# Minibinder variants against a putative 2-succinyl-6-hydroxy-2,4-cyclohexadiene-1-carboxylate synthase from Secundilactobacillus

Target sequence: MKITTQTSQINVSHSGNGAPIWVLLHGFMGTEIDFEWLKPRLSGSVICPDLLGHGATVTQPETAFSMANQVEALHDMLGQLYPQNVTYNVVGYSMGGRVAIAFAAQYPDLIAHLFVESGRPGLASAQERADRQAHDAQLATQLETTGLTNFVDRWEALPLFATQRNLPAETQQRVRAGRLAQAPQLLAKSLREMGTGSQPDYWSSLATFTFPVTLITGQQDEKFTKLADAMMTTLPNAQHRVVTNAGHNVHLEQPEAFLDILTGGD

Starting binder sequence: MREYTLSEVLSDVAFILVMEFDDDPVDEEGIDKAYEFYEEAVAYIRENGDSYPDELSREEFKRELEEFFRR

This is the structural model for those sequences.
């Protein structure tokens, strides 16, 4: 379905009814389809939007794809779906994890439980942000000039995507189709304007997260496991779940363990 | 049969790390992961019957990847 916000026509998948209300945020180059398998497995309402620059979401050309605008688009969309006072279980993967942290920092009273899968609050050093922004801008230019098709065709067979090859063929086809349907110019704009170096640093905001936070990382992803451990030193009400036999994309590589973390809690 | 250039392989490795891993390929841990993907990419290119003439050591790869991002 499409929800009209002040800046966008947000494409949203909506299933179920009542509480809890789940908001599932995809990673870069993802869409609402990435969490389709979760919809029948979660009780309550499940909301999966296409983020700015992604999927079937259409945004006014003059609107920047900043983290601030992404957060406000989500807030506007959710407020239209749930005009009453409600709270959300927000789940974000990678880029979507950065969005989830930013949303929770701006709207802490809307958070029932924050789940961050392989996400980070940003880069603490101004030099790190500047360096990353420059690297992202270079790759964004490459996206604009070469597109996605040759990349997707060349590299889907690599070990990086090996866990995706174990998915049912129909699911693999949907994932591939979702990647290829994206507009390279809009993905490039997202990378430039909401990339890890281009967003605000939310490290200091973590101390204000009094709601439950669950950090989810794969054991094989040493970098993001260490980042989550560092976040744990600041988060006042959090746990870190490290999933064995999983790398960066835990929900894809160990889907049952991921689901158990969301639903089994502690 | 295709012939791949160093620039194409570096671009693809860097793109994978940023897009799929939300990672900076030129930080210390990023370079190690980038080199692993570079080696896998070269092996895959050759297994498909395509060619890639440049085989870089880790230190040569690090230098080339850092230089790629300066341009």
């Amino acid at each position: 379905m499409k929800i009209t916000t002040q800046t966008s026509q947000i494409n949203v998948s909506h299933s179920g009814n009542g509480a809890p209300i789940w908001v599932l945020l995809h990673g870069f180059m993802g869409t609402e389809i990435d969490f389709e398998w979760l919809k029948p497995r979660l009780s309550g309402s499940v909301i999966c939007p296409d983020l700015l620059g992604h999927g079937a979401t259409v945004t006014q050309p003059e609107t920047a794809f900043s983290m601030a605008n992404q957060v406000e688009a989500l807030h506007d969309m959710l407020g239209q779906l749930y005009p009453q006072n409600v709270t959300y279980n927000v789940v974000g993967y990678s880029m979507g994890g950065r969005v989830a942290i930013a949303f929770a920092a701006q709207y802490p009273d809307l958070i029932a439980h924050l789940f961050v899968e392989s996400g980070r609050p940003g880069l603490a050093s101004a030099q790190e942000r500047a360096d990353r922004q420059a690297h992202d801008a270079q790759l964004a230019t490459q996206l604009e000039t070469t597109g996605l098709t040759n990349f997707v065709d060349r590299w889907e067979a690599l070990p990086l995507f090996a866990t995706q090859r174990n998915l049912p063929a129909e699911t693999q086809q949907r994932v591939r189709a979702g990647r290829l349907a994206q507009a390279p110019q809009l993905l490039a704009k997202s990378l430039r304007e909401m990339g890890t170096g281009s967003q605000p640093d939310y490290w200091s905001s973590l101390a204000t997260f009094t709601f439950p936070v669950t950090l989810i990382t794969g054991q094989q992803d040493e970098k993001f496991t260490k980042l989550a451990d560092a976040m744990m030193t600041t988060l006042p009400n959090a746990q870190h779940r490290v999933v064995t036999n999983a790398g960066h994309n835990v929900h894809l590589e160990q889907p049952e363990a991921f689901l158990d973390i969301l639903t089994g809690g502690d | 049969m295709r012939e791949y250039t160093l620039s194409e392989v570096l671009s693809d490795v860097a793109f994978i790390l940023v897009m799929e891993f939300d990672d900076d390929p030129v930080d210390e841990e990023g370079i190690d992961k980038a080199y692993e993907f570079y080696e896998e990419a070269v092996a895959y290119i050759r297994e498909n019957g395509d060619s890639y003439p440049d085989e870089l050591s880790r230190e040569e790869f690090k230098r080339e990847l850092e230089e790629f991002f300066r341009r």

All structures and binding effects described here are inferred by computation, not observed in experiments.

## Serine 11 to threonine and aspartate 22 to asparagine

With these two binder swaps, the variant ranks far lower than the starting design, which remains the reference, or best design so far. Thr11 loses serine's hydrogen bond to target Gln142. In the loop after the binder's first helix, Asp22 forms salt bridges with target Arg98 and Arg132. Asn22 offers hydrogen bonds but no charge, which may suit this basic site less well.

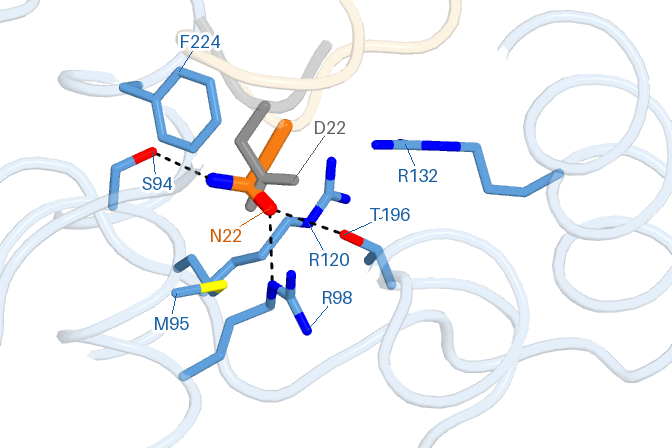
Aspartate 22 to asparagine near target Arg98, Arg132 and Thr196, with the old side chain gray, the new one orange and target residues blue. Each close-up shows one of several predicted models, with close polar atoms joined by dashes; the discussion ignores those that don't recur across predictions.

## Phenylalanine 15 to asparagine and aspartate 22 to leucine

The modelled interface deteriorates severely, and the binder has no reliable placement. The swaps put a polar group where Phe15 meets target Leu143 and Phe151, and a hydrocarbon where Asp22 meets arginines. Either mismatch could be responsible.

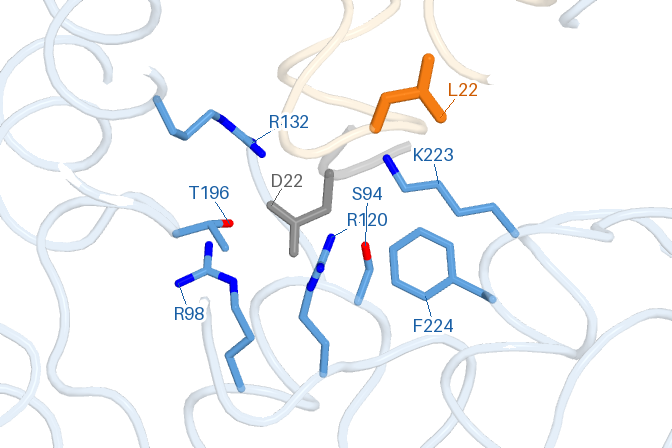
Aspartate 22 to leucine, overlaid on the reference pose, near target Arg98 and Arg132.

## Methionine 19 to tyrosine, glutamate 20 to tyrosine and phenylalanine 69 to alanine

This variant is predicted to bind worse. Tyr19 adds contact with target Phe151, and Tyr20 reaches target His248 and Glu253 but forfeits the salt bridge to Arg179. In the binder's third helix, Ala69 no longer reaches target Leu139. The losses apparently outweigh the additions.

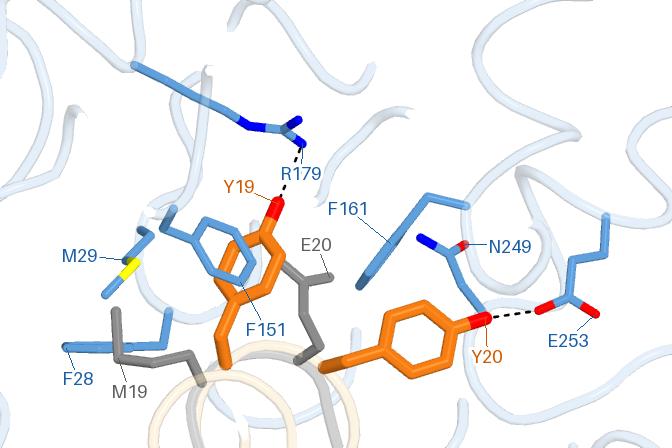
Methionine 19 and glutamate 20 to tyrosine, among target Phe28, Phe151, Phe161 and Arg179.

## Aspartate 23 to glutamate, aspartate 24 to glutamate and glutamate 40 to glutamine

Together these swaps rank lower. Glu23 still pairs with target Lys223 but approaches the like-charged Asp221, while Glu24 loses the hydrogen bond to target His135. Gln40 gains one to the backbone of target Leu160. The longer acids may fit the binder's loop poorly, as its Asp27 also loses a salt bridge to Lys223.

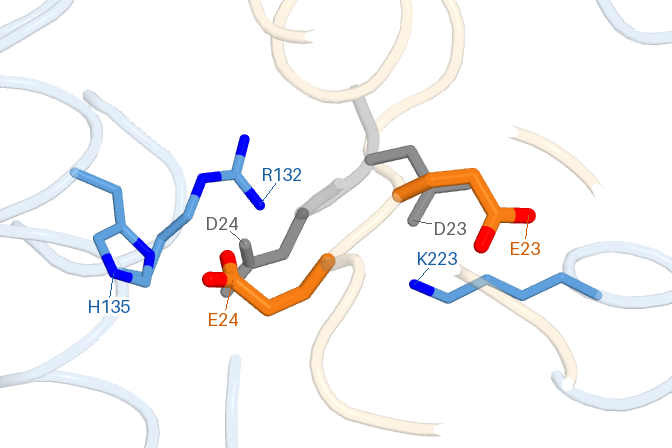
Aspartates 23 and 24 to glutamate, beside target Arg132, His135 and Lys223.

## Aspartate 22 to alanine and isoleucine 45 to threonine

Predicted binding is worse. Ala22 can neither pair with the target's arginines nor hydrogen-bond to its Thr196. In the binder's second helix, the smaller Thr45 only grazes target Trp155, against which isoleucine rests. Both losses may contribute.

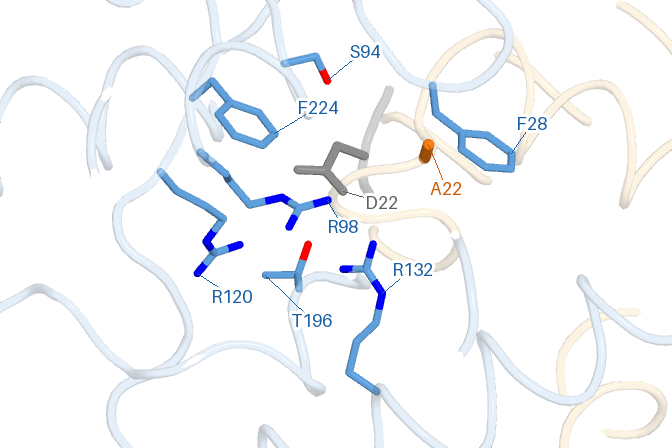
Aspartate 22 to alanine, near target Arg98, Arg132 and Thr196.

## Methionine 19 to tyrosine, glutamate 20 to isoleucine and aspartate 22 to histidine

The variant ranks far lower, with no dependable binding geometry. It removes two acids that pair with target arginines and brings a hydroxyl to the nonpolar site at target Phe28 and Met29, but these effects cannot be separated.

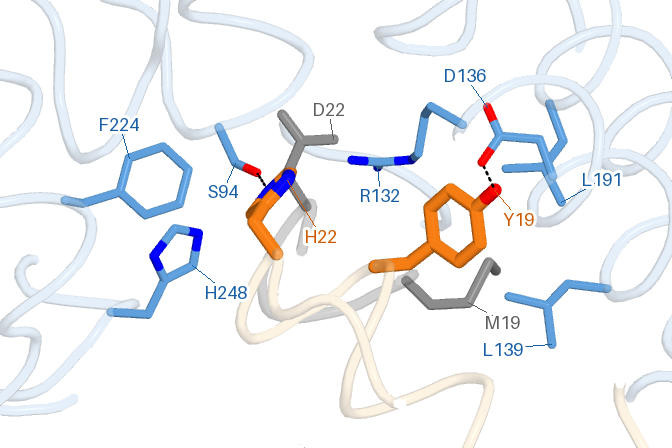
Aspartate 22 to histidine and methionine 19 to tyrosine, with target Arg132, Leu139 and Leu191.

## Phenylalanine 21 to leucine, glutamate 40 to tryptophan and phenylalanine 69 to glycine

Much worse binding is predicted, and the binder's position becomes uncertain. In the reference, Phe21 lies against target Leu160 and His248, and Phe69 against target His135 and Leu139. Losing both rings is a plausible cause, as is the bulk of Trp40 beside target Pro159.

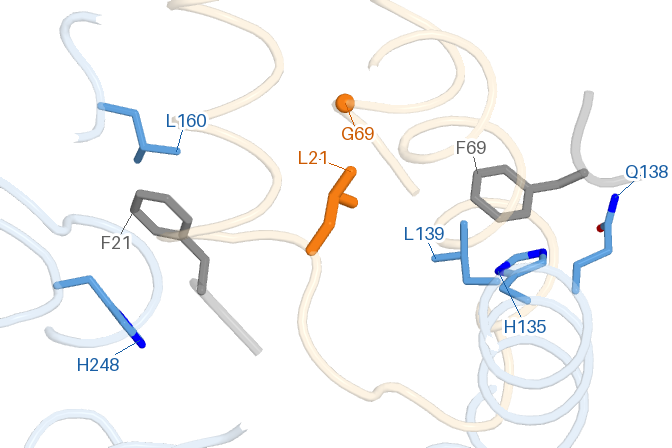
Phenylalanine 21 to leucine and phenylalanine 69 to glycine, overlaid on the reference pose, with target His135, Leu139, Leu160 and His248.

## Valine 18 to isoleucine, glutamate 40 to tryptophan and phenylalanine 68 to glutamine

The modelled interface deteriorates sharply, leaving no trustworthy arrangement. Ile18 might crowd target Leu139, which valine already touches. Phe68 binds target Gln138 through its backbone, so that contact does not explain the result. Trp40, shared with the previous variant, is also suspect.

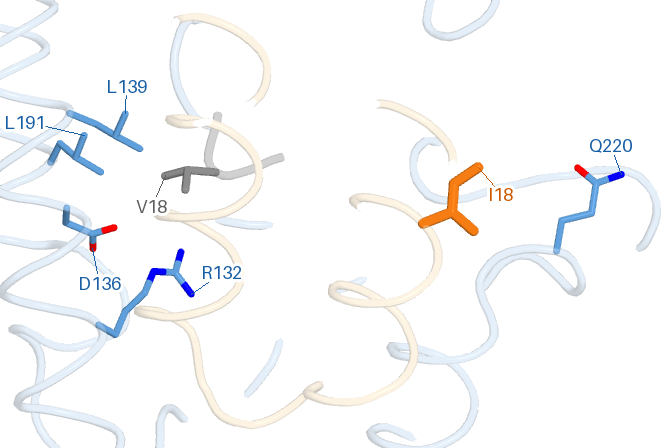
Valine 18 to isoleucine, overlaid on the reference pose, near target Asp136 and Leu139.

## Isoleucine 16 to glutamine and phenylalanine 69 to isoleucine

This pair ranks lower. Gln16 places an amide among target Phe151, Leu160 and Phe161 and loses isoleucine's contact with Trp155. Ile69, like alanine before it, keeps target His135 but misses Leu139. Both swaps probably weaken nonpolar packing.

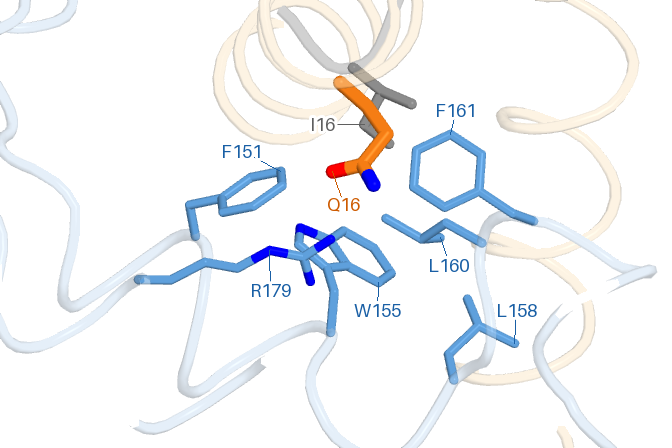
Isoleucine 16 to glutamine, among target Phe151, Trp155 and Leu160.

## Serine 11 to arginine and methionine 19 to phenylalanine

The modelled interface improves, and this variant becomes the reference. Arg11 trades the hydrogen bond to target Gln142 for packing along Gln142 and Thr146, despite the like charge of nearby Arg154. Phe19 retains methionine's contacts with target Phe28 and Met29 and adds Phe151. A ring plausibly fills this hydrophobic site better, although either swap may supply the gain.

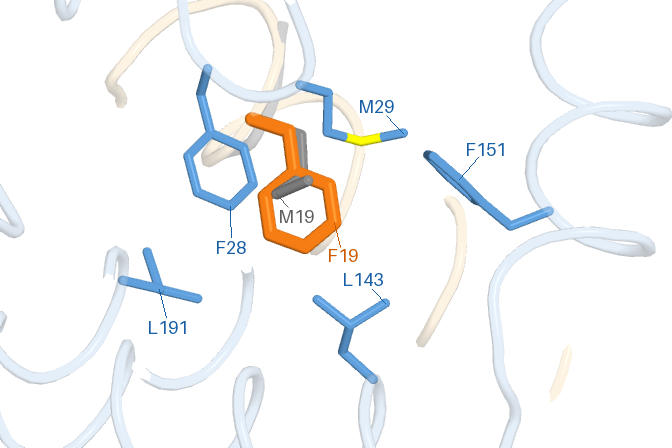
Methionine 19 to phenylalanine, among target Phe28, Met29 and Phe151.

## Arginine 11 to tyrosine, glutamate 20 to leucine and aspartate 22 to asparagine

Against the new reference, this variant ranks far lower. Tyr11 spreads onto target Leu139 and Leu143, while binder Phe15 loses its contact with Leu143. Leu20 still touches target Phe161. Asn22 keeps the hydrogen bond to target Thr196 but loses both salt bridges, again suggesting that charge matters here.

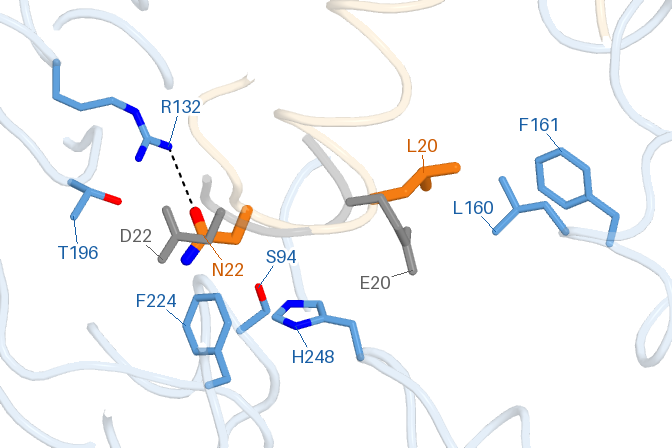
Aspartate 22 to asparagine and glutamate 20 to leucine, with target Arg132, Phe161 and Thr196.

## Phenylalanine 15 to serine and aspartate 22 to tryptophan

The binder is predicted to bind far worse and cannot be placed with confidence. Serine is probably too small and polar to replace Phe15 among target Leu139, Leu143 and Phe151, while Trp22 brings uncharged bulk to the target's arginines.

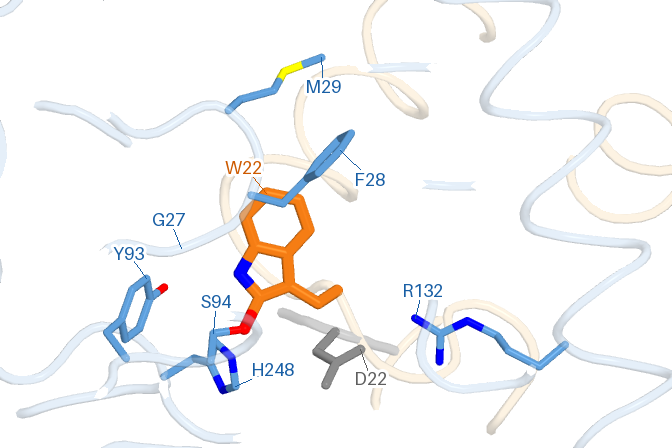
Aspartate 22 to tryptophan, with target Phe28, Ser94, Arg132 and His248.

## Glutamate 3 to aspartate, phenylalanine 19 to tyrosine and arginine 71 to glutamine

These swaps rank far lower. Binder position 3 has no persistent target contact, and position 71 only brushes target Gln138 with either residue. Suspicion therefore falls on Tyr19, which hydrogen-bonds to target Arg179 and loses Phe151. Its hydroxyl may draw the ring from its nonpolar seat.

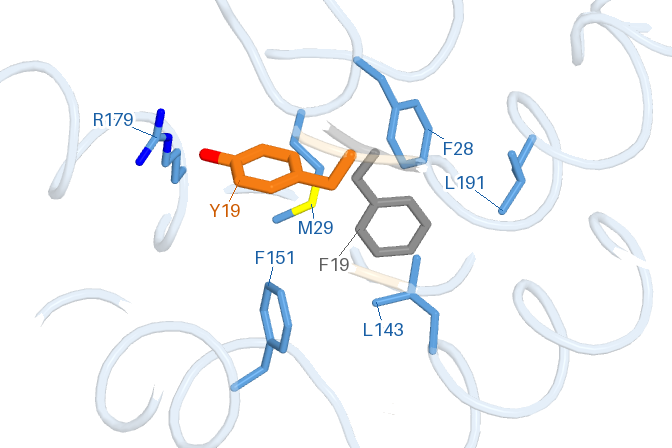
Phenylalanine 19 to tyrosine, with target Phe28, Met29, Phe151 and Arg179.

## Phenylalanine 37 to valine, glutamate 40 to glutamine and arginine 71 to glutamine

This variant is predicted to bind better and becomes the reference. Val37 preserves contact with target Leu160. Whereas Glu40 has no lasting contact in the outgoing reference, Gln40 lies against target Pro159 and Leu160 and hydrogen-bonds to the latter's backbone, a role suited to an amide. Gln71 gains a backbone hydrogen bond to target Gln138. Both glutamines also occur in lower-ranking variants, so neither guarantees improvement.

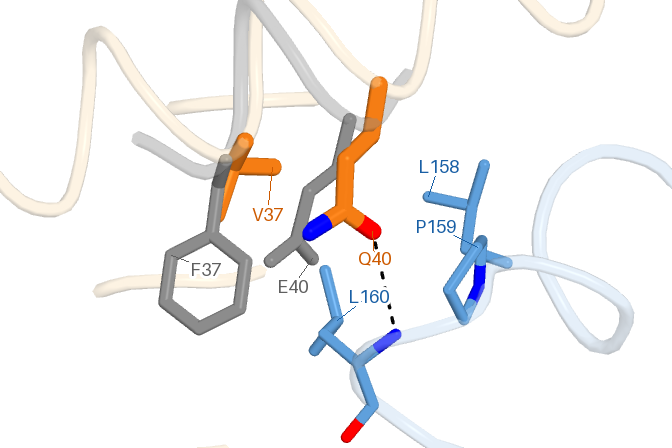
Glutamate 40 to glutamine and phenylalanine 37 to valine, beside target Leu158, Pro159 and Leu160.

## Arginine 11 to serine and glutamine 71 to arginine

Restoring these two starting residues lowers the ranking. Ser11 regains its hydrogen bond to target Gln142 but gives up Thr146, and Arg71 loses the backbone bond to target Gln138. At least one of the earlier swaps thus seems useful.

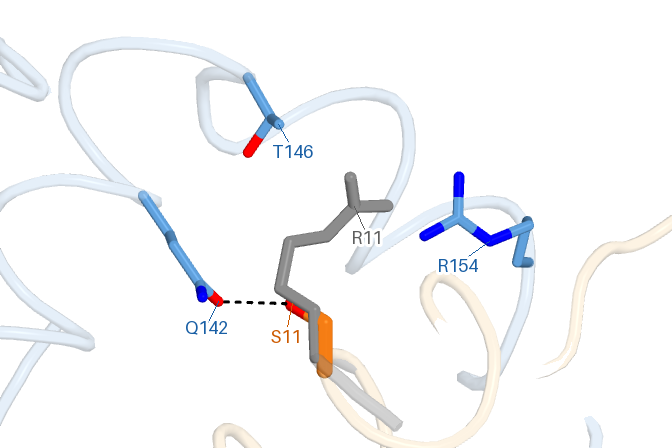
Arginine 11 to serine, near target Gln142, Thr146 and Arg154.

## Glutamate 8 to asparagine and phenylalanine 15 to histidine

The modelled interface deteriorates. Binder position 8 has no consistent contact, making His15 the likelier cause. It hydrogen-bonds to the backbone of target Leu139 but loses Gln142 and Leu143, suggesting that a smaller, polar ring covers this surface less well.

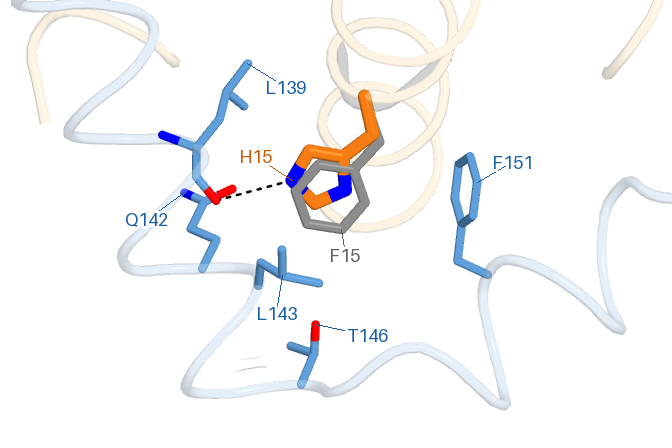
Phenylalanine 15 to histidine, among target Leu139, Gln142, Leu143 and Phe151.

## Aspartate 23 to alanine and glutamate 29 to aspartate

The ranking is essentially unchanged, and the reference stays. Ala23 loses the salt bridge to target Lys223, while Asp29 comes to rest against that lysine. The bridge may be dispensable, or the second swap may compensate.

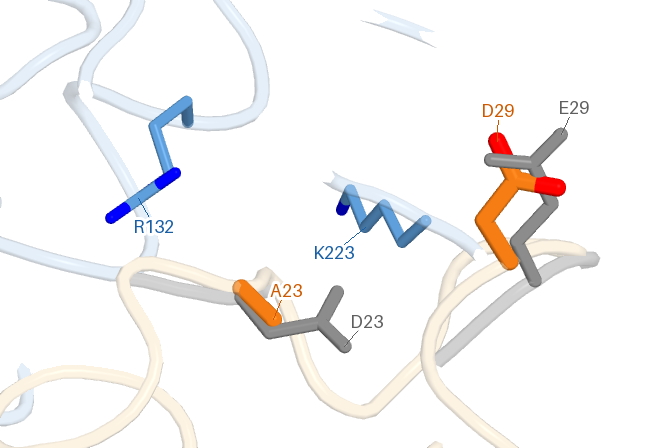
Aspartate 23 to alanine and glutamate 29 to aspartate, with target Arg132 and Lys223.

## Alanine 14 to asparagine and phenylalanine 68 to lysine

Predicted binding is far worse, with no credible placement of the binder. Asn14 introduces a larger, polar group where alanine meets target Leu139, and Lys68 replaces a ring lying against target Gln142 with a flexible, charged chain. Either could disrupt the fit.

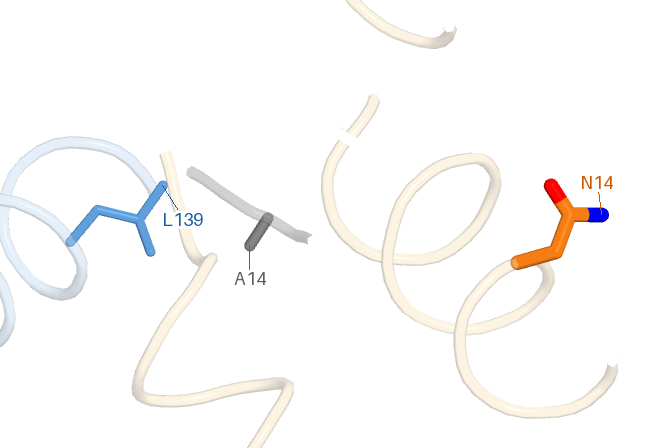
Alanine 14 to asparagine, overlaid on the reference pose, beside target Leu139.

## The final design and what the target favors

The best design carries Arg11, Phe19, Val37, Gln40 and Gln71. It ranks far higher than the start, and its interface is predicted with confidence.

Final binder sequence: MREYTLSEVLRDVAFILVFEFDDDPVDEEGIDKAYEVYEQAVAYIRENGDSYPDELSREEFKRELEEFFRQ

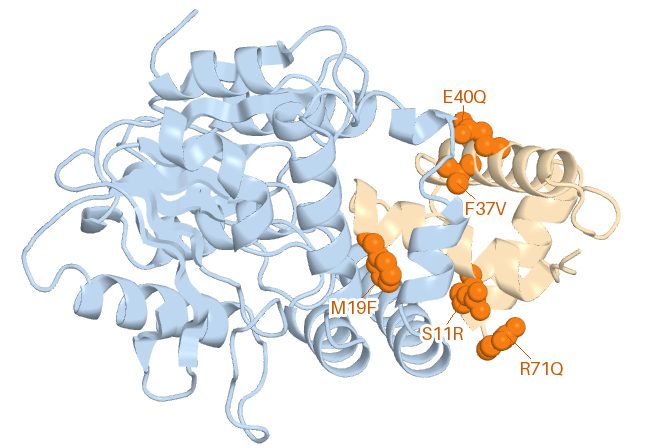
The final complex, with the target pale blue, the binder pale orange and side chains that differ from the start as orange spheres.

Because every variant combines swaps, preferences at single positions remain inferences. The predictions favor a nonpolar face on the binder's first helix: phenylalanines at 15 and 19 against the target's Phe28, Met29, Leu143 and Phe151 patch, Ile16 against target Trp155, and compact Ala14 and Val18 against target Leu139. Binder Phe21, Ile45, Phe68 and Phe69 extend this packing.

Around that face, the predictions favor specific polar partners, above all binder Asp22 for target Arg98 and Arg132, since every variant replacing it ranks lower. Binder Glu20 pairs with target Arg179, as does Asp12 with Arg154, although position 12 is never varied. The favored combination also includes a long Arg11 along target Gln142 and Thr146, Val37 and Gln40 at target Leu160, and Gln71 at target Gln138. Position 23 appears more forgiving.

The predictions argue against removing the charge at binder position 22, placing polar side chains at 14, 15 or 16, using tyrosine at 19 or tryptophan at 40, and shrinking the ring at 69.